The target is a bacterial TfoX/Sxy family protein: MPYNEALAEKVRRALAGTEGLTEKKMFGGVAFLVDGAMCVGVDKDDLIVRCAKEETDALLAQEGVREFDLYGGRPMKGWLLLGPEATGTAAGFTAWIDFARGQALRPQKSAGRRPKTP

The starting design is an antibody Fv: VH: EVQLVESGGGLVQPGGSLRLSCAASGFTYIIPPMHWVRQAPGKGLEWVASIGYYAGFAYYADSVKGRFTISADTSKNTAYLQMNSLRAEDTAVYYCARANIKKGSLYWGQGTLVTVSS VL: DIQMTQSPSSLSASVGDRVTITCRASQSTDNDVAWYQQKPGKAPKLLIYSDDTLQSGVPSRFSGSRSGTDFTLTISSLQPEDFATYYCQQHEDGSITFGQGTKVEIK

Here is the predicted structure of the unmutated complex.
């Protein structure tokens, strides 16, 4: 499944200059990592971001935020799927990129597991 | 109903300091960033500073870098602007604003006047 | 950094006139533009968001459009309450950019 190349380019530009940034192709998508920690994933037209497991339910109440599930259908706490309603404006895109960068810089105590190839 | 209420404006001498507060209410989400925007008498709108929610990522206009510090207390849904080394050209109405990430627009407070004069 | 150059800086018009205000971005972007109306002593009021979407409660005589790096606010038939200053606004990475403003005055 190809990912939206234009969306991935937006993420790449937004994260440019971030120390420790790397890219890795995954699941027919692309992952952007900061010092090896997952920051933002791009899958189709959605972004994948980490959050603290205990914050997942509160963040799911945000507009355009959905449960991220690994193939096999189980939702994963500590991970969020962000659709166009969340990231379709520059304000929303920038806010969620900043959130994701903040999560990648936090200690890993409450970090969710990295998404796996289906 | 969303509200933004600024406080802390007043008269201060050049070289002085002042701390502005912006209390937000009626917002159900913590992701949208907070901004300070100022308007000098008879002039246009000028962005001053922004703060994202996690890790305190802060952004500043060149005209205020090194003198102003934006901060937030997310538990109180409040943003602050610490203004040091104030100059006459900092005289303005200071608006608190918050991103409407769905629309890509801003919610506005009513402003607080800062006058920097001998 | 993207700059928004707004024109004209001021204009004089009569009730019933068609008024057009333009913002030009210094670089091509995918970023959306919002338009605000501001009257003296008041905070800006949202008119248009996402380039061309009318805010709820705003009269249909207001419209927005985009062509490349040019963003336009149009008032199809100016009314007495439309004499104000207008600003375009764009979000950037971490910041906000405003046009310089257009003052619309009664002639």
């Amino acid at each position: 499944m190809p990912y939206n190349e234009a969306l991935a380019e937006k993420v790449r530009r937004a994260l440019a200059g971030t120390e420790g940034l790397t890219e890795k192709k995954m699941f027919g998508g692309v992952a952007f990592l900061v010092d090896g920690a997952m920051c933002v994933g791009v899958d189709k037209d959605d972004l994948i971001v980490r959050c603290a497991k205990e914050e997942t339910d509160a963040l799911l109440a945000q507009e355009g935020v959905r449960e991220f599930d690994l193939y096999g259908g189980r939702p994963m706490k500590g991970w969020l799927l962000l659709g166009p309603e969340a990231t379709g404006t520059a304000a929303g895109f920038t806010a969620w990129i900043d959130f994701a960068r903040g999560q990648a810089l936090r200690p890993q105590k409450s970090a969710g597991r990295r998404p796996k190839t289906p | 109903e969303v509200q933004l209420v600024e406080s802390g404006g007043g008269l201060v001498q050049p070289g002085g300091s002042l701390r502005l507060s912006c209390a937000a209410s009626g917002f159900t989400y913590i992701i949208p960033p907070m901004h300070w925007v100022r308007q000098a008498p008879g002039k246009g709108l000028e962005w001053v500073a922004s703060i994202g929610y996690y890790a305190g990522f802060a952004y500043y206009a060149d005209s205020v870098k090194g003198r102003f510090t934006i901060s937030a207390d997310t538990s109180k849904n409040t943003a602050y602007l610490q203004m040091n080394s104030l100059r006459a050209e900092d005289t303005a109405v200071y608006y608190c604003a918050r991103a409407n990430i769905k629309k890509g627009s801003l919610y506005w407070g009513q402003g607080t006047l800062v006058t920097v004069s001998s | 950094d993207i700059q928004m150059t707004q024109s004209p800086s001021s204009l004089s018009a009569s009730v019933g006139d068609r008024v057009t205000i333009t913002c030009r971005a210094s670089q091509s972007t995918d970023n959306d533009v919002a338009w605000y109306q501001q009257k003296p002593g008041k905070a800006p009021k949202l008119l248009i968001y996402s380039d061309d979407t009318l805010q709820s409660g705003v009269p249909s005589r207001f419209s927005g459009s985009r062509s490349g790096t040019d963003f336009t606010l149009t008032i199809s038939s100016l009314q007495p309450e439309d004499f104000a200053t207008y600003y375009c606004q764009q979000h950037e990475d971490g910041s906000i950019t405003f046009g310089q403003g257009t003052k619309v005055e009664i002639k």

The site is mostly helical. On the target, L59, A95, W96 and F99 form a hydrophobic patch, with E55, Q62 and E63 to one side, T89 to G92 at one end, and D98, R101 and L105 further along. Every structure here, and every gain, loss or tie, is computed rather than measured. Numbering is sequential along each chain, and each trial mutates the best design so far, called the template.

## Trial 1: heavy 104, light 31

The mutations are G to E at heavy position 104, which grazes target T89 and A91, and N to I at light 31, which rests on target A90. In a word, the predicted effect is worse, and by a wide margin. The complex cannot be modelled reliably, so no contacts explain the loss.

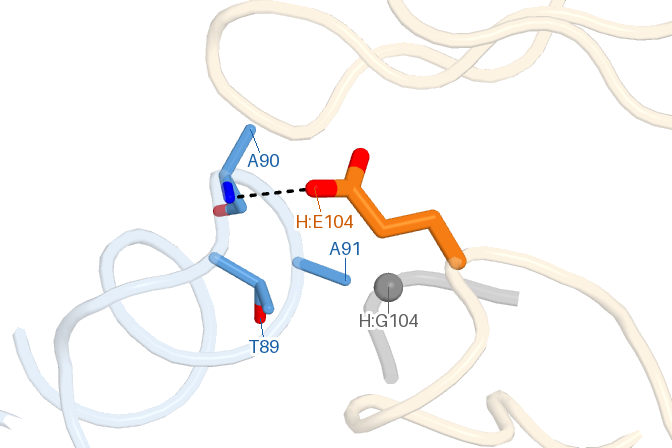
Heavy G to E at 104 beside target T89, A90 and A91, with the old side chain gray, the new one orange and the target blue. Dashes in these pictures mark polar contacts in a single prediction; the discussion ignores those that don't recur across predictions.

## Trial 2: heavy 29 and 57

Heavy 29 goes from Y to W, and heavy 57 from F to W. Y29 touches target Q62 and hydrogen-bonds to the A61 backbone, while F57 lies across target D98, R101, G102 and L105. Were the binder to take on both, the predicted result would be a large loss of binding.

Heavy W29 only brushes Q62. Heavy W57 keeps just D98, now with a hydrogen bond, and heavy Y59 loses its bonds to target D98 and R101. The two larger rings together may unseat the loops.

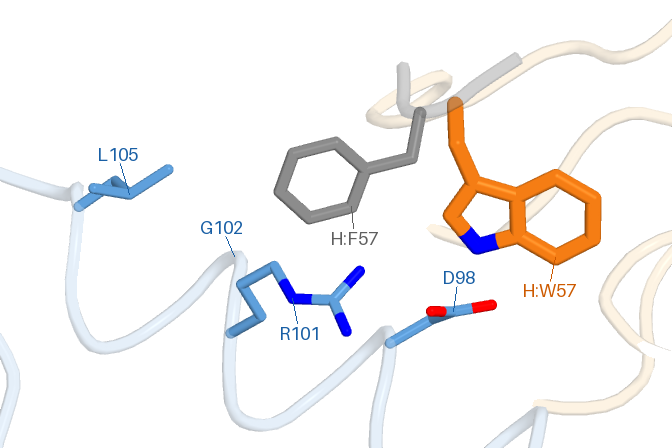
Heavy F to W at 57 with target D98, R101, G102 and L105.

## Trial 3: heavy 55, light 94

This trial changes A to E at heavy 55 and G to D at light 94, which skim target G102 and T94 respectively. The variant is predicted to bind more weakly than the template. Neither acid finds a lasting partner, and the light D32 bond to the target A90 backbone disappears. Negative charge near target D98 may be a cost.

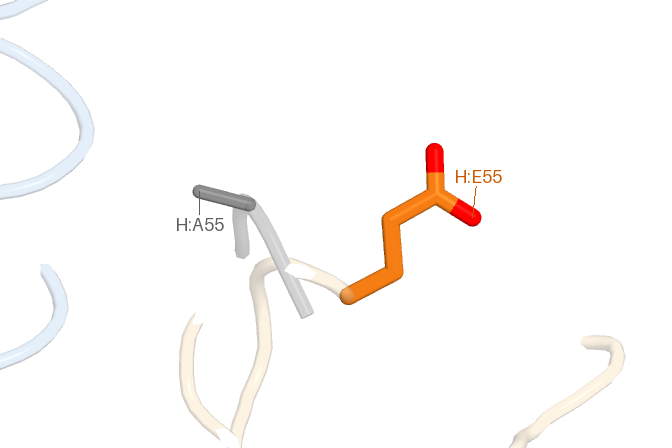
Heavy A to E at 55, with the old binder laid onto the new pose and no target residue close enough to draw.

## Trial 4: heavy 30 and 104

Heavy 30, just reaching target Q62, goes from I to Q, and heavy 104, near target T89 and A91, from G to V. In predicted binding, the advantage goes heavily to the template. No trustworthy pose emerges. A branched side chain may crowd position 104, but the mutations cannot be separated.

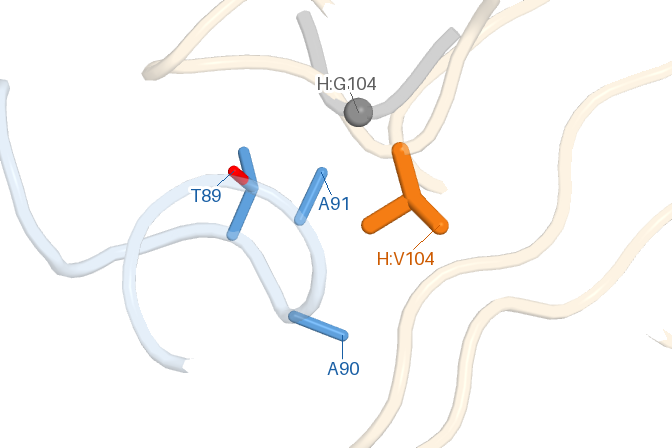
Heavy G to V at 104, laid onto the template's pose beside target T89, A90 and A91.

## Trial 5: heavy 29 and 104

The mutations are Y to E at heavy 29, which contacts target A61 and Q62, and G to D at heavy 104, still only grazing the target. Should they be adopted, the target is expected to be held more tightly.

Heavy D104 settles against target T89 and A90 and hydrogen-bonds to the A90 and A91 backbone. It plausibly caps the start of that helix, where exposed NH groups suit a short acid. The glutamate of trial 1 may have been too long. Heavy E29 keeps Q62 but loses the A61 bond and sits near target E63, a like charge. That makes D104 the likelier source of the gain, though it is not isolated. Both mutations enter the template.

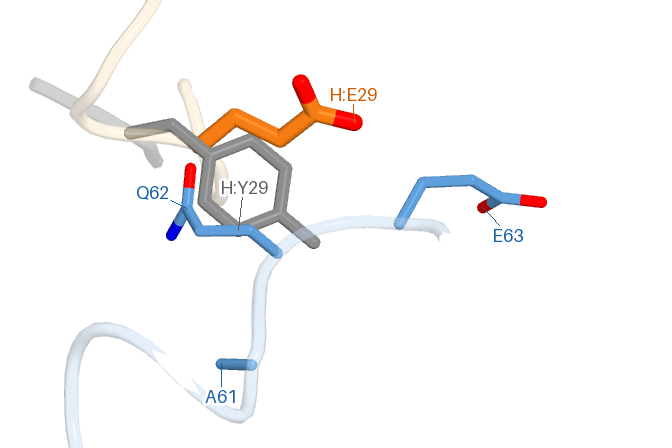
Heavy Y to E at 29 with target A61, Q62 and E63.

## Trial 6: heavy 30 and 57, light 91

Here I becomes S at heavy 30, F becomes Q at heavy 57, and H becomes M at light 91. On the target, I30 touches L59 and bonds to Q62 through its backbone, F57 spans D98 to L105, and H91 covers A90 and A91. The prediction is a far poorer binder than the template.

Heavy S30 bonds to Q62 but leaves L59, heavy Q57 retains only D98, and light M91 only A91. Thinning the packing in several places at once probably adds up.

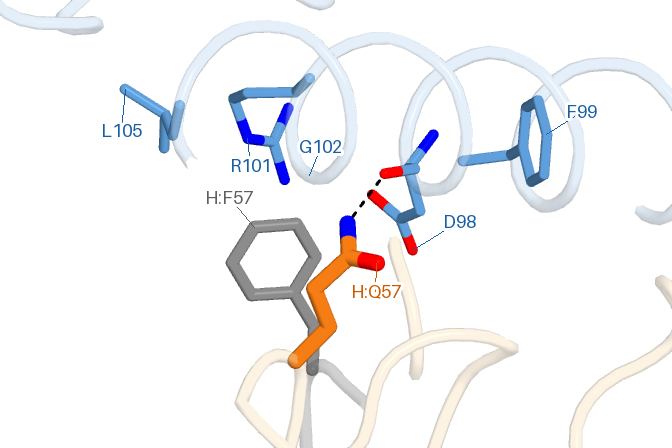
Heavy F to Q at 57 with target D98, R101, G102 and L105.

## Trial 7: heavy 31, 55 and 104

The heavy chain takes I to Y at 31, A to G at 55 and D to L at 104. I31 fills the hydrophobic patch, A55 touches target D98, and D104 binds the target's A90 and A91 backbone. Summed up in a word, the prediction is worse, greatly so. There is no dependable model to inspect, but leucine cannot cap a helix, and tyrosine may overfill the patch.

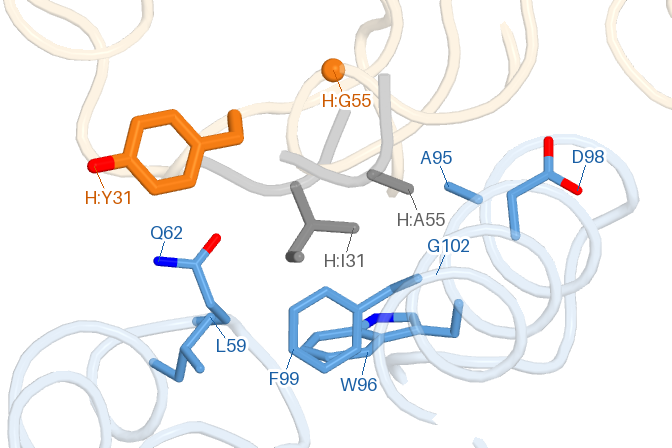
Heavy I to Y at 31 and A to G at 55, laid onto the template's pose with target L59, A95, W96, D98 and F99.

## Trial 8: heavy 31 and 33

Heavy 31 goes from I to V, and heavy 33 from P to H. I31 contacts target L59, Q62, A95, W96 and F99, whereas P33 scarcely reaches target A95. Were the binder to take on this pair, the modelled result would be improved binding.

Heavy V31 keeps A95, W96 and F99 but gives up the others. Heavy H33 lies against target T94 and A95 and hydrogen-bonds to D98, which proline cannot do. Those added contacts probably drive the gain, and the variant becomes the template.

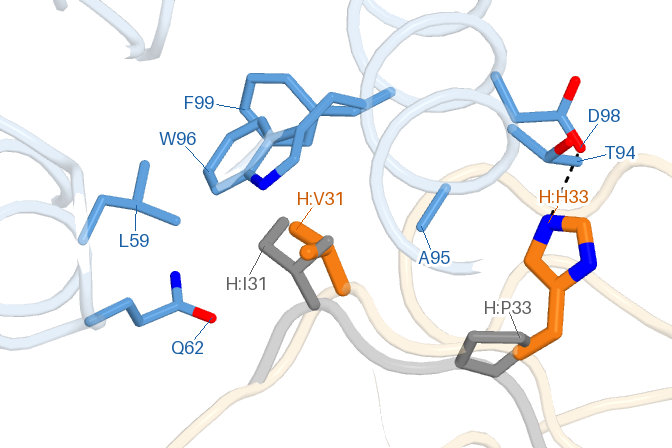
Heavy I to V at 31 and P to H at 33 with target T94, A95, W96, D98 and F99.

## Trial 9: heavy 29 and 31

This trial changes E to S at heavy 29, beside target Q62 and E63, and V to I at heavy 31, on the hydrophobic patch. The variant is predicted to bind about as strongly as the template, which stays.

Heavy S29 sheds the unfavorable charge and bonds to Q62, while heavy I31 touches the same residues valine did. Heavy I30 loses target L59 and Q62, perhaps cancelling any benefit.

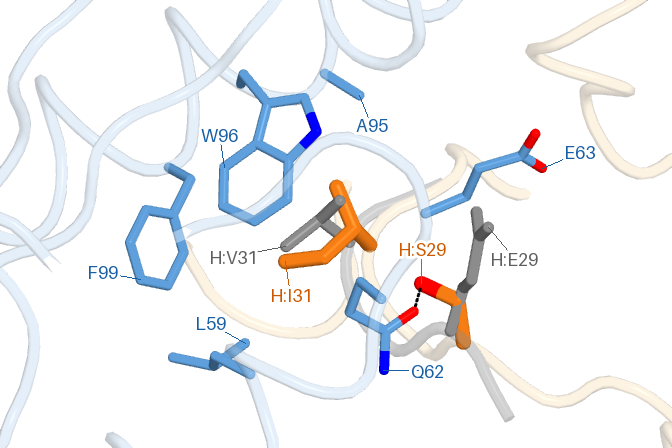
Heavy E to S at 29 and V to I at 31 with target Q62, E63, A95, W96 and F99.

## Trial 10: heavy 54 and 57

The mutations are Y to A at heavy 54, which bonds to target E55 and touches F99, and F to W at heavy 57, over target D98 to L105. Against the template, predicted binding is roughly a tie, so neither is kept.

Heavy A54 merely brushes target R106, but heavy Y53 takes over E55 and F99, apparently compensating. Heavy W57 holds D98, R101 and L105, so tryptophan can fit here, and the loss in trial 2 may reflect W29 or the different background.

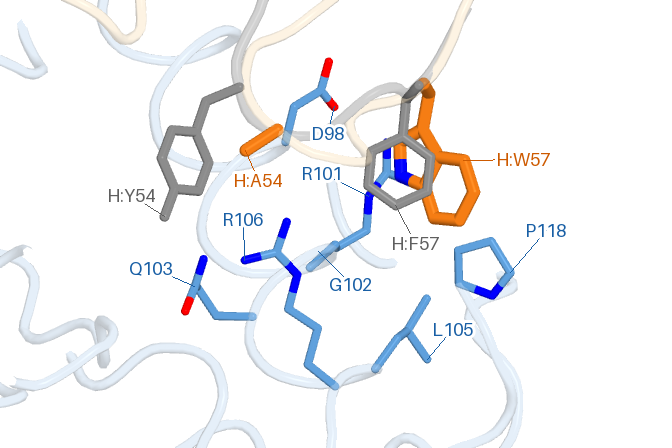
Heavy Y to A at 54 and F to W at 57 with target D98, R101, L105 and R106.

## Trial 11: light 91 and 94

Light 91, against target A90 and A91, goes from H to F, and light 94, skimming target T94, from G to K. Should these be adopted, the target is expected to be held about equally tightly, so the template stands.

Light F91 keeps A91, light K94 engages nothing consistently, and the light D93 backbone gains a bond to T94. This edge seems to tolerate modest change.

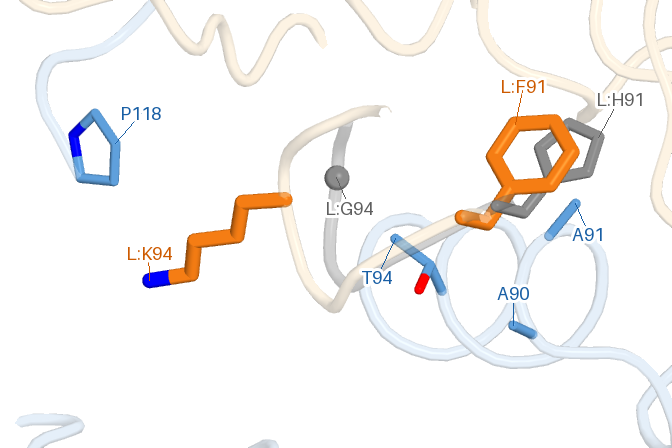
Light H to F at 91 and G to K at 94 with target A90, A91 and T94.

## Trial 12: heavy 31, 59 and 104

The heavy chain takes V to T at 31, Y to L at 59 and D to Y at 104. V31 sits on the hydrophobic patch, Y59 bonds to target D98, and D104 caps the helix. The modelling points to a much poorer binder than the template. The pose is too uncertain to read, though losing the cap and putting a hydroxyl on the patch could both hurt.

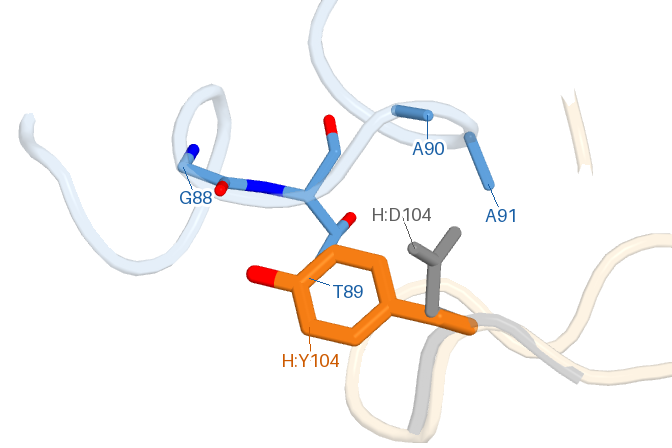
Heavy D to Y at 104, laid onto the template's pose beside target T89, A90 and A91.

## Trial 13: heavy 59 and 101, light 31

Here Y becomes F at heavy 59, I becomes L at heavy 101, and N becomes F at light 31. On the target, Y59 bonds to D98, I101 touches A91 and G92 with a backbone bond to T89, and N31 touches A90. The word for the predicted effect is worse.

Heavy L101 keeps its contacts and adds A95, and light F31 stays on A90. However, heavy F59 drifts off the target and heavy H33 also loses its D98 bond. New backbone bonds to D98 from heavy 54 and 55 apparently do not make up for both.

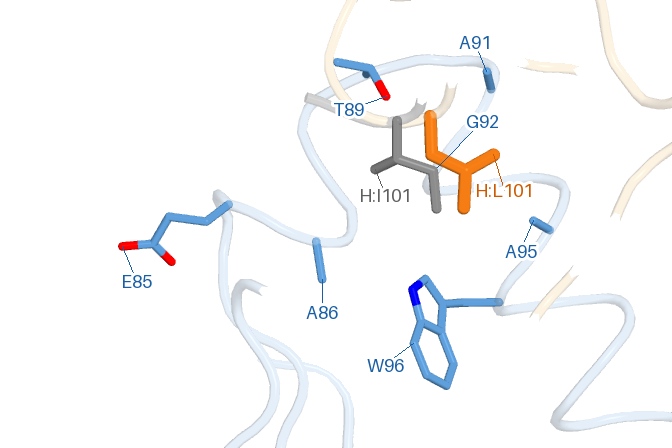
Heavy I to L at 101 with target T89, A91, G92 and A95.

## Trial 14: heavy 57 and 59

Heavy 57, spanning target D98 to L105, goes from F to L, and heavy 59, bonded to D98, from Y to Q. Were the binder to take on both, predicted binding would be essentially unchanged, and the template remains.

Heavy L57 keeps only target R101, and heavy Q59 has no stable contact. Heavy H33 now leans on D98 and heavy I30 shifts onto target W96 and F99, which may compensate. The Y59 bond therefore looks dispensable while H33 holds D98.

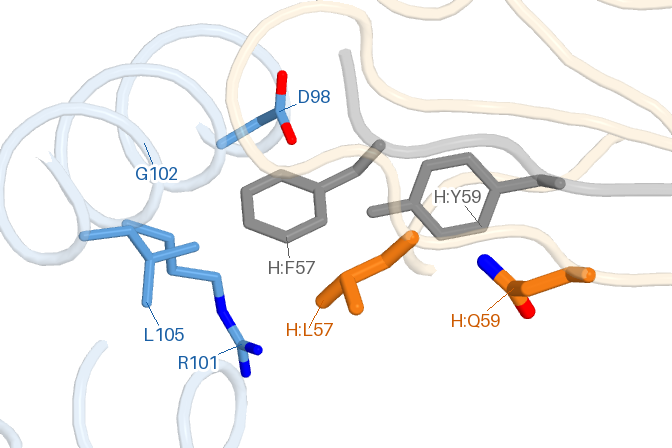
Heavy F to L at 57 and Y to Q at 59 with target D98, R101, G102 and L105.

## Trial 15: heavy 104, light 91

The mutations are D to F at heavy 104 and H to R at light 91, both of which meet target A90 and A91. This binder is predicted to bind far more weakly than the template.

The pose changes. Heavy F104 touches target T89 and A90 without the backbone bonds, and light R91 hardly reaches A90. The missing cap is a likely cause, and arginine may also suit the positive end of a helix poorly.

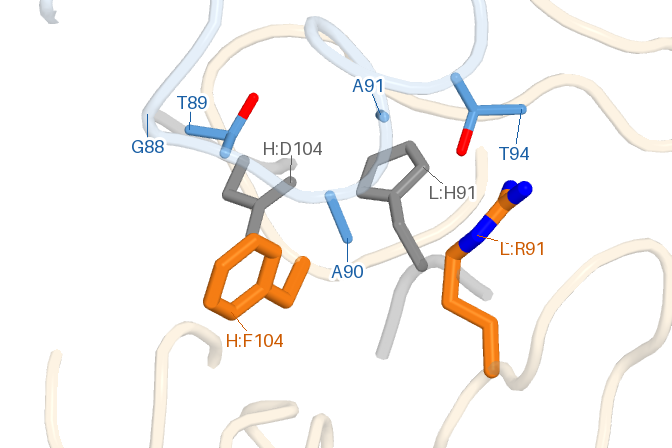
Heavy D to F at 104 and light H to R at 91 with target T89, A90 and A91.

## Trial 16: heavy 31, 32 and 56

The heavy chain takes V to I at 31, P to Y at 32 and G to D at 56. V31 is on the hydrophobic patch, P32 grazes target Q62 and A95, and G56 has no regular contact. In predicted binding, the advantage goes to the variant, and all three are kept.

Heavy D56 touches target L105 and forms a salt bridge with R106. Heavy I31 regains target L59 and its backbone bond to Q62, and heavy Y53 replaces Y54 on target E55. Heavy Y32 only skims A95, so any effect is probably through loop shape. Since I31 brought no net gain in trial 9, the salt bridge is the likeliest contributor, though unproven.

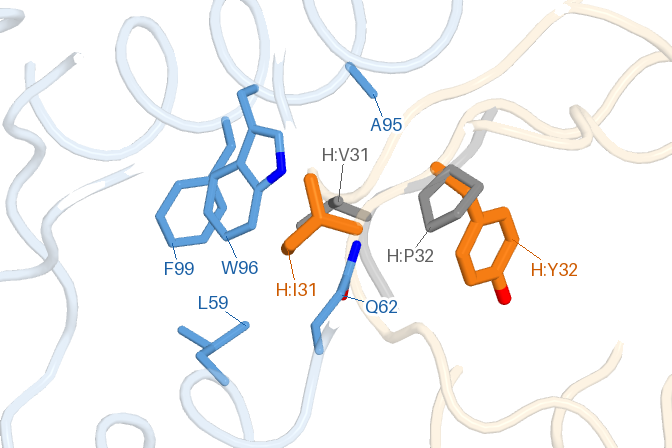
Heavy V to I at 31 and P to Y at 32 with target L59, Q62, A95, W96 and F99.

## What the target wants

The best design comes from trial 16 and is predicted to bind far better than the start: VH: EVQLVESGGGLVQPGGSLRLSCAASGFTEIIYHMHWVRQAPGKGLEWVASIGYYADFAYYADSVKGRFTISADTSKNTAYLQMNSLRAEDTAVYYCARANIKKDSLYWGQGTLVTVSS VL: DIQMTQSPSSLSASVGDRVTITCRASQSTDNDVAWYQQKPGKAPKLLIYSDDTLQSGVPSRFSGSRSGTDFTLTISSLQPEDFATYYCQQHEDGSITFGQGTKVEIK

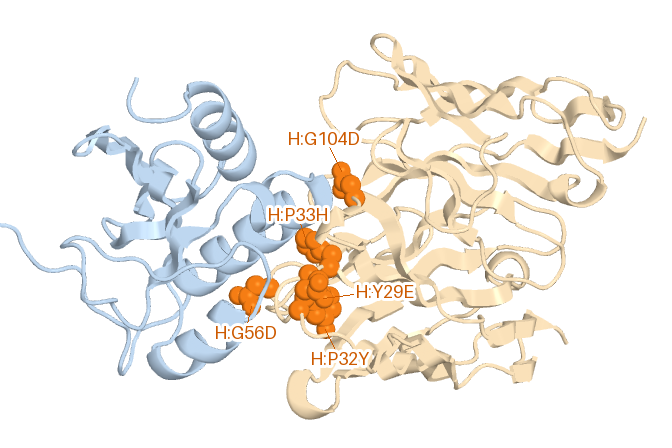
The final complex, with the target pale blue, the binder pale orange and side chains that differ from the start as orange spheres.

Its confidently modelled interface carries five heavy-chain mutations: Y to E at 29, P to Y at 32, P to H at 33, G to D at 56 and G to D at 104.

The predictions favor an aliphatic core ringed by well-placed polar groups. Heavy 31 wants I or V on target A95, W96 and F99, with heavy I30 beside it on L59. Heavy 104 wants aspartate at the target's A90 and A91 backbone, next to heavy I101 and light H91. Target D98 favors a hydrogen-bond donor, notably heavy H33, with heavy Y59 in support. At the rim, heavy D56 pairs with target R106, heavy K102 with E63, and a tyrosine at heavy 53 or 54 with E55. Heavy 57 tolerates F, W or L, depending on its neighbors.

Avoid longer or hydrophobic residues at heavy 104, since every variant with E, V, L, Y or F there is predicted to be far worse. Be wary too of polar residues at heavy 30 or 31, acids without a partner, and losing the H33 and Y59 bonds to target D98 together. All these mutations were tried in combination, so individual credit and blame remain inferences.